A lone histidine stands among the methionines, isoleucines and phenylalanines of a largely helical site on the target, preprotein translocase subunit SecA from Bacteroidota.

Target sequence: MFGLFGKKEKSLKVIDNVWITEQAKFAACVAHKKNNAKVIFVAWFEETKNKLHDFFLENGIEDQIYLADRLSIPQQDSELIFVEHHPLRAEEERKATEFGVSEITVFSSISEPLFKLFGGDRIAEMMQKMGMREDEIIQHDMISKSIKNAQEKIASKSIINGSGRSQGDWLLNVGLNKESF

The starting design is a 70-residue minibinder: NDIEERLERQLKRLQEALEAGNYEEVEEASEKVEELLDDEDIDLEALAFFSAIYAYVYTRYKRRIEEEEQ

All structures and effects on binding here are a model's predictions, plausible perhaps, but unmeasured. Each trial mutates the template, meaning the best design so far. Residues numbered above 70 belong to the target, and the rest to the binder unless stated otherwise.

## Trial 1: V57L

Is the V57L variant a stronger or weaker binder than the starting design? Stronger, by prediction. On the binder's third helix, V57 only grazes the target's M130, whereas the longer leucine rests against it. That hydrophobic contact seems to outweigh the loss of a salt bridge between R60 and E136. V57L enters the template.

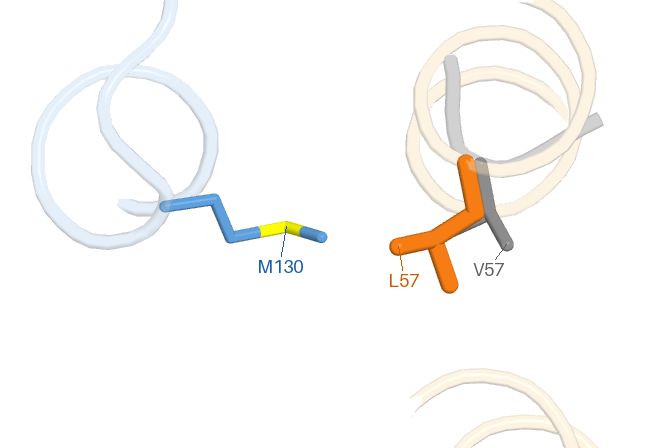
V57L beside target M130, with the old side chain gray, the new one orange and the target's residues blue. In every panel, a dashed line is a polar contact in that particular model; some don't hold up in repeat predictions, and the text doesn't count them.

## Trial 2: A52L

Is A52L a gain or a loss for binding? Seemingly a loss, as modelled. A52, midway along helix 3, scarcely reaches a hydrophobic pocket on the target. Leucine meets F115, I123 and I143 there, while Y54 loses M142. The chemistry looks suitable, and the contacts do not clearly explain the result. The template keeps alanine.

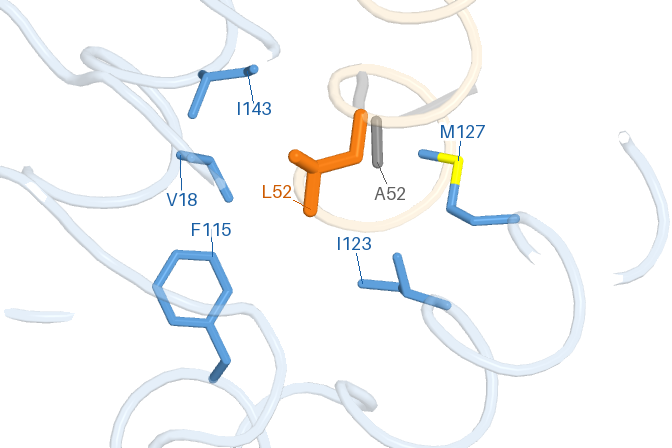
A52L among target V18, F115, I123, M127 and I143.

## Trial 3: E40P, S51A, A52F

Do E40P, S51A and A52F improve complementarity at the interface? Yes, predicted binding improves. F52 spans the pocket, reaching the target's V18, I110, F115, I123, M127, I138 and I143. Next door, A51 keeps serine's contacts with M142 and I143, and loop position 40 stays clear of the target. The buried ring is the likeliest cause, though it is not tested alone. All three mutations carry forward.

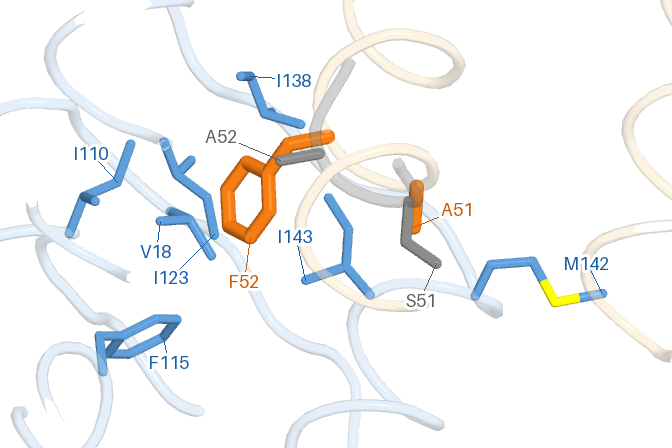
A52F and S51A with target V18, I110, F115, I123, M142 and I143.

## Trial 4: E34D, L37V, E45L, R60D

Does the variant with E34D, L37V, E45L and R60D retain less affinity than the template? Yes, it is predicted to retain far less. Early in helix 3, L45 still meets F118 but gives up glutamate's contact with G119 and salt bridge to K178. D60 loses arginine's faint touch on M130, while D34 and V37 in helix 2 remain near M142. The altered charges may be responsible, but the effects cannot be separated. The template stands.

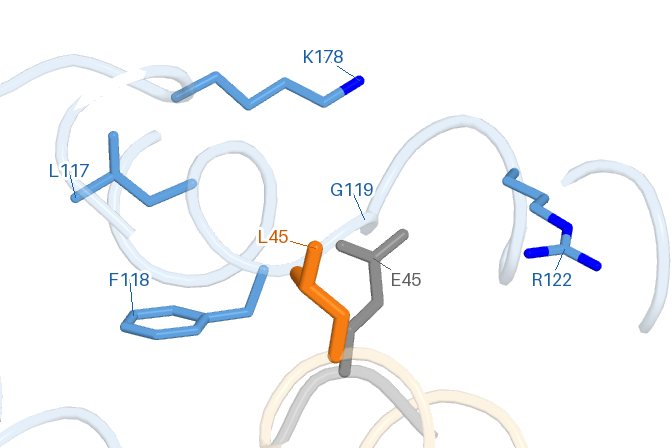
E45L near target F118, G119, R122 and K178.

## Trial 5: A51M, I53M, Y56W

In the model, do A51M, I53M and Y56W tighten or loosen the complex? They loosen it greatly. All lie in helix 3. W56 keeps a hydrogen bond to E136 but loses those tyrosine makes to the backbone of G131 and M132. M51 trades I143 for K145 and S146, M53 keeps isoleucine's partners, and the salt bridge from D38 to K145 disappears. Added bulk may unseat the helix. None of these mutations is kept.

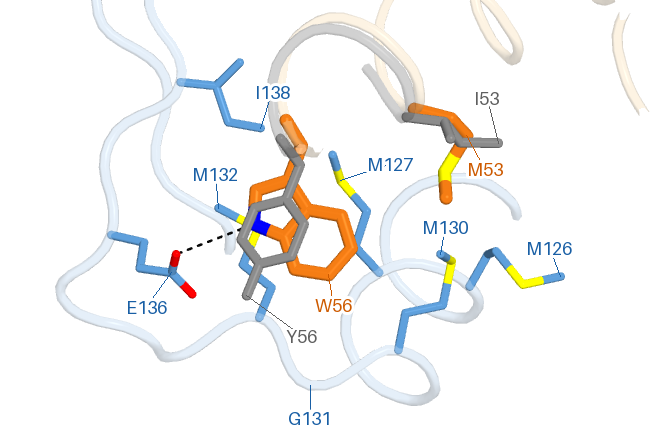
Y56W and I53M with target M126, M127, M130, G131, M132 and E136.

## Trial 6: E34F, L47A, A51S, Y56F

Do E34F, L47A, A51S and Y56F make a stronger or weaker binder? Neither; it is predicted to be about on par with the template. F34 lies against H140 and M142, which glutamate only brushes, and R60 regains E136. However, A47 retreats from K145 and S146, S51 loses I143, and F56 keeps its methionine neighbours without tyrosine's hydrogen bonds. Gains and losses may cancel, and the template is unchanged.

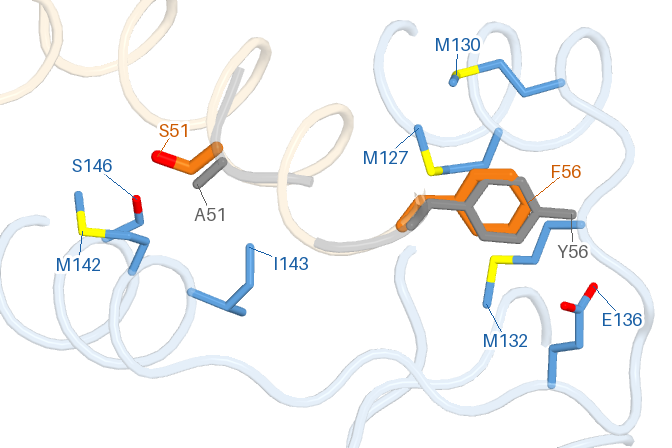
Y56F and A51S with target M127, M130, M132, E136, M142 and I143.

## Trial 7: E34N, E45D, L47V

Are E34N, E45D and L47V together a gain or a loss? A loss, the prediction suggests. N34 settles against M142, but D45 loses G119 despite keeping the salt bridge to K178. V47 leaves K145 and hardly reaches S146. Shorter side chains early in helix 3 may preserve the chemistry while lacking the reach. The template stays.

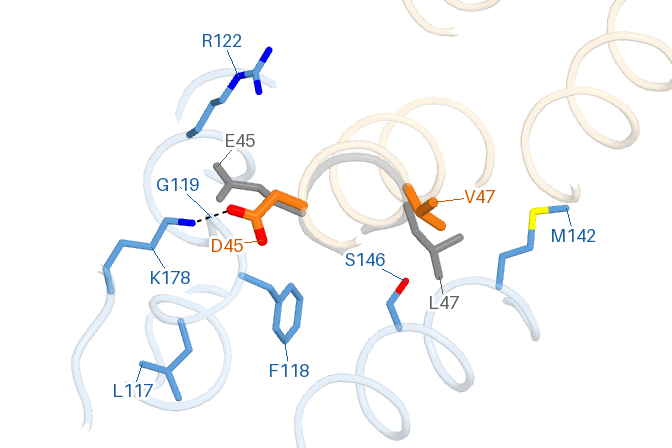
E45D and L47V near target F118, G119, S146 and K178.

## Trial 8: A48N, F49L, F52L

Do A48N, F49L and F52L improve the fit to the target? No, computed binding worsens sharply. L52 loses the ring's contacts with the target's V18, I110, M127 and I138, and L49 lets go of R122 and M126. Beside them, N48 adds hydrogen bonds to S146 and the F118 backbone, though burying an amide can be costly. Together with trial 2, this suggests that leucine suits the pocket poorly. Nothing carries forward.

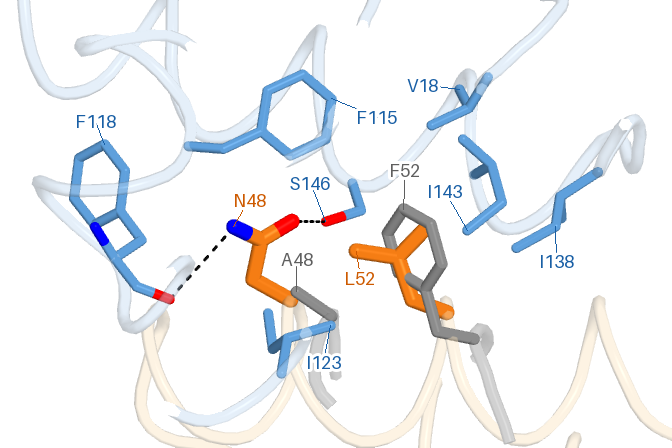
F52L and A48N among target V18, F115, F118, I123, I138 and S146.

## Trial 9: F49V

Does the F49V variant retain less affinity than the template? No, its expected affinity is about the same. Valine keeps R122 and I123 but falls short of M126, while E45 gains a salt bridge to R122. An aromatic ring appears dispensable at this spot on helix 3, though the template keeps F49.

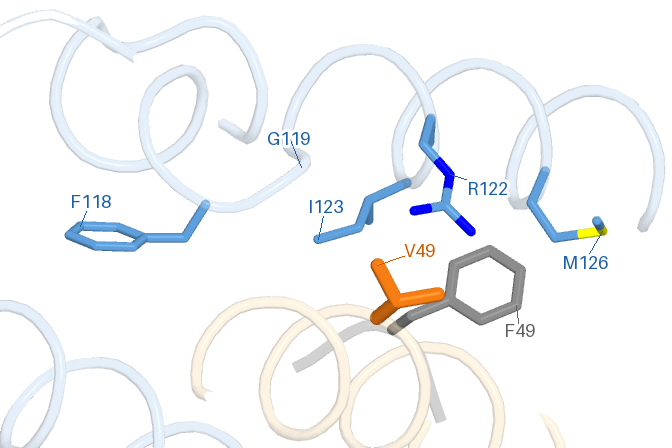
F49V beside target R122, I123 and M126.

## Trial 10: D38N

Does D38N tighten or loosen the complex? Neither; modelled binding is essentially unchanged. In helix 2, asparagine replaces the salt bridge to K145 with a hydrogen bond and also leans on M142. A neutral polar partner apparently serves this lysine about as well as a charged one. D38 stays.

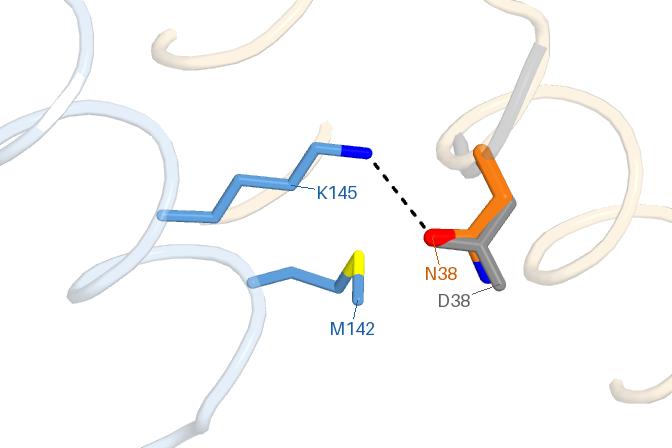
D38N beside target M142 and K145.

## Trial 11: E34Y, A48L, F52W, Y56L

Is the variant with E34Y, A48L, F52W and Y56L a stronger or weaker binder? Stronger, in the prediction. In the pocket, W52 exchanges M127 and I138 for I147 and hydrogen-bonds to S146, which a phenyl ring cannot do. L48 extends beyond alanine's partner F118 to I123 and S146, and Y34 makes fuller contact with H140 and M142.

L56 sheds tyrosine's hydrogen bonds but stays against M127, M130, M132 and I138. Better hydrophobic coverage is a plausible explanation, although no single mutation can take the credit. All four join the template.

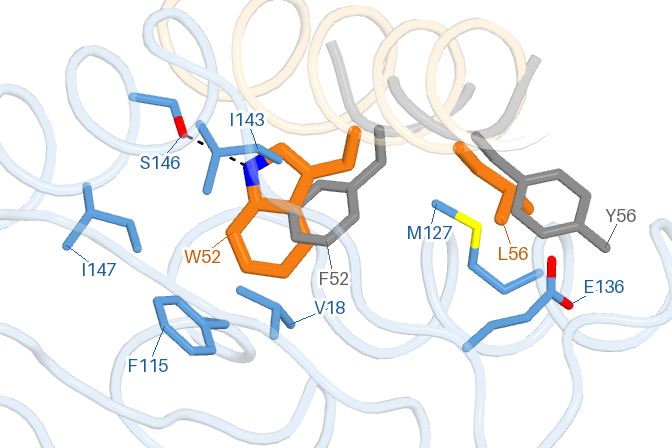
F52W and Y56L with target V18, F115, M127, E136, S146 and I147.

## Trial 12: E45F, L47F, F49W, L56F

Would you call E45F, L47F, F49W and L56F a gain or a loss? Seemingly a loss in computed binding. Along helix 3, F45 swaps G119 for L117 and F181, F47 adds M142, and W49 and F56 find no new partners. Meanwhile L48 loses I123, and L37 its backbone hydrogen bond with K145. So many rings may disturb the existing fit. The template is retained.

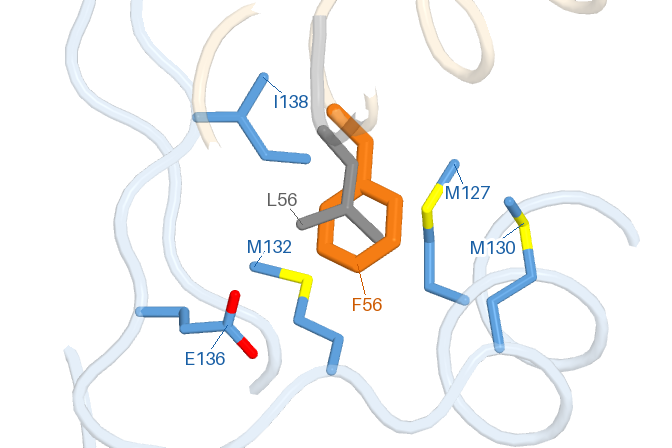
L56F among target M127, M130, M132, E136 and I138.

## Trial 13: L44A

Does L44A improve complementarity with the target? No, predicted binding is about unchanged. Near the start of helix 3, alanine keeps F118 and K153 but loses N149 and A150, while L48 picks up F115. Leucine's extra reach seems to matter little here. L44 remains in the template.

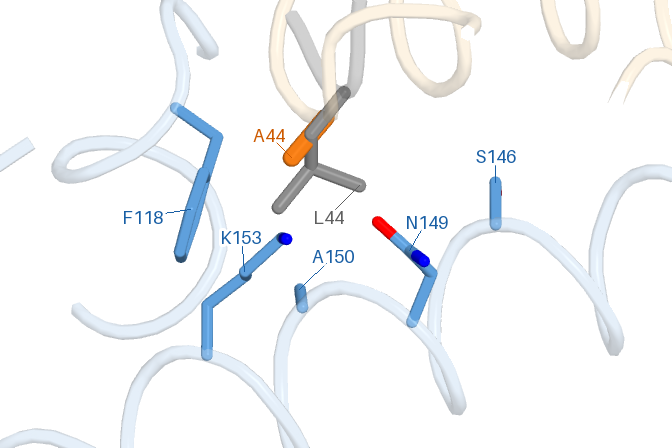
L44A near target F118, N149, A150 and K153.

## Trial 14: D38Y, E45I, L47I, L48R

Does the variant with D38Y, E45I, L47I and L48R retain less affinity? Yes, far less by prediction. The model cannot place this binder reliably, so its new contacts are unknown. In the template, L48 nestles against F118, I123 and S146, and D38 pairs with K145. Putting a charge into the largely nonpolar surroundings of position 48 is a plausible but unproven cause. The mutations are dropped.

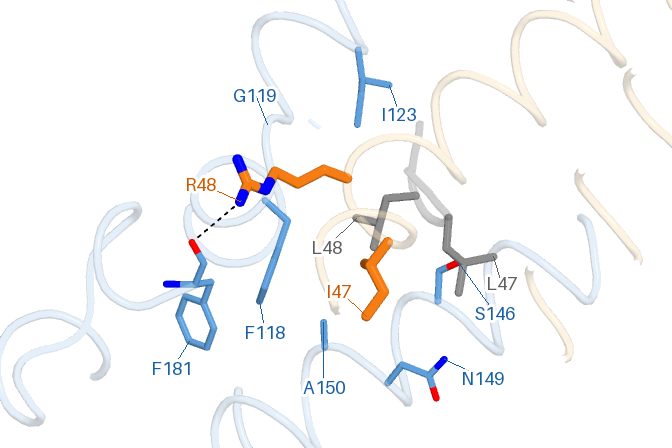
L48R and L47I with target F118, I123, S146 and N149.

## Trial 15: Y23F, L44A, L56R, R60L

Do Y23F, L44A, L56R and R60L tighten or loosen the modelled complex? They loosen it. Late in helix 3, L60 forfeits arginine's salt bridge to E136 and hydrogen bonds to the backbone of M130 and G131. R56 takes these over, but loses I138 and brings a charge among the methionines. Position 23 makes no lasting target contact and L44A alone is neutral, so suspicion falls on positions 56 and 60. The template holds.

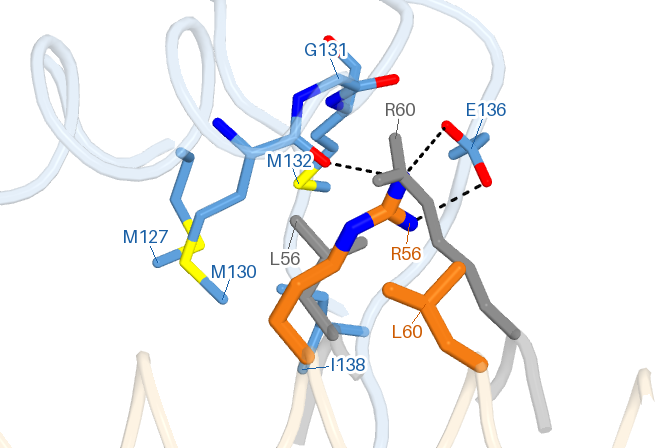
L56R and R60L with target M127, M130, G131, M132, E136 and I138.

## What this target wants

The best design comes from trial 11: NDIEERLERQLKRLQEALEAGNYEEVEEASEKVYELLDDPDIDLEALLFFAWIYALLYTRYKRRIEEEEQ

It carries E34Y, E40P, A48L, S51A, A52W, Y56L and V57L. Its predicted binding is far better than the starting design's, and its interface is modelled with confidence.

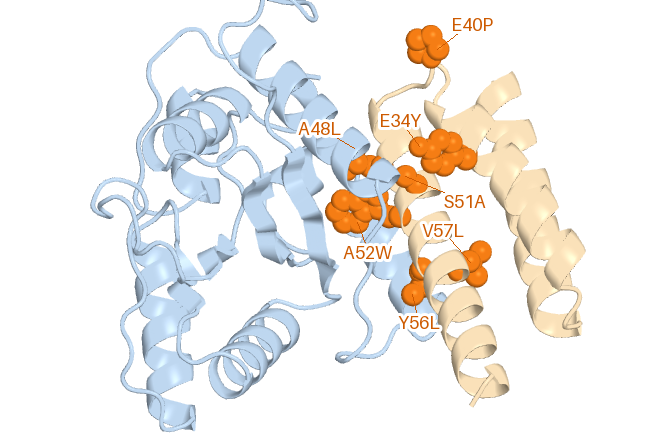
The final complex, with the target pale blue, the binder pale orange and side chains that differ from the start as orange spheres.

The predictions favor a hydrophobic face on helix 3, centred on an aromatic residue at position 52 that fills the pocket around F115, I123 and I143. The best design uses tryptophan there, flanked by leucines at 48, facing F118, and at 56 and 57, facing the methionines. Only the benefit of L57 is shown in isolation.

Around this core, the favored design has a small residue at 51, tyrosine at 34 against H140, a polar partner for K145 at 38, glutamate at 45, leucine at 47 and arginine at 60 near E136. Positions 44 and 49 each tolerate a smaller side chain.

The predictions argue against leucine at 52. Less certainly, since these changes come in groups, they also disfavor arginine at 48 or 56, shortening 45 and 47 together, and adding bulk at many positions around the core at once.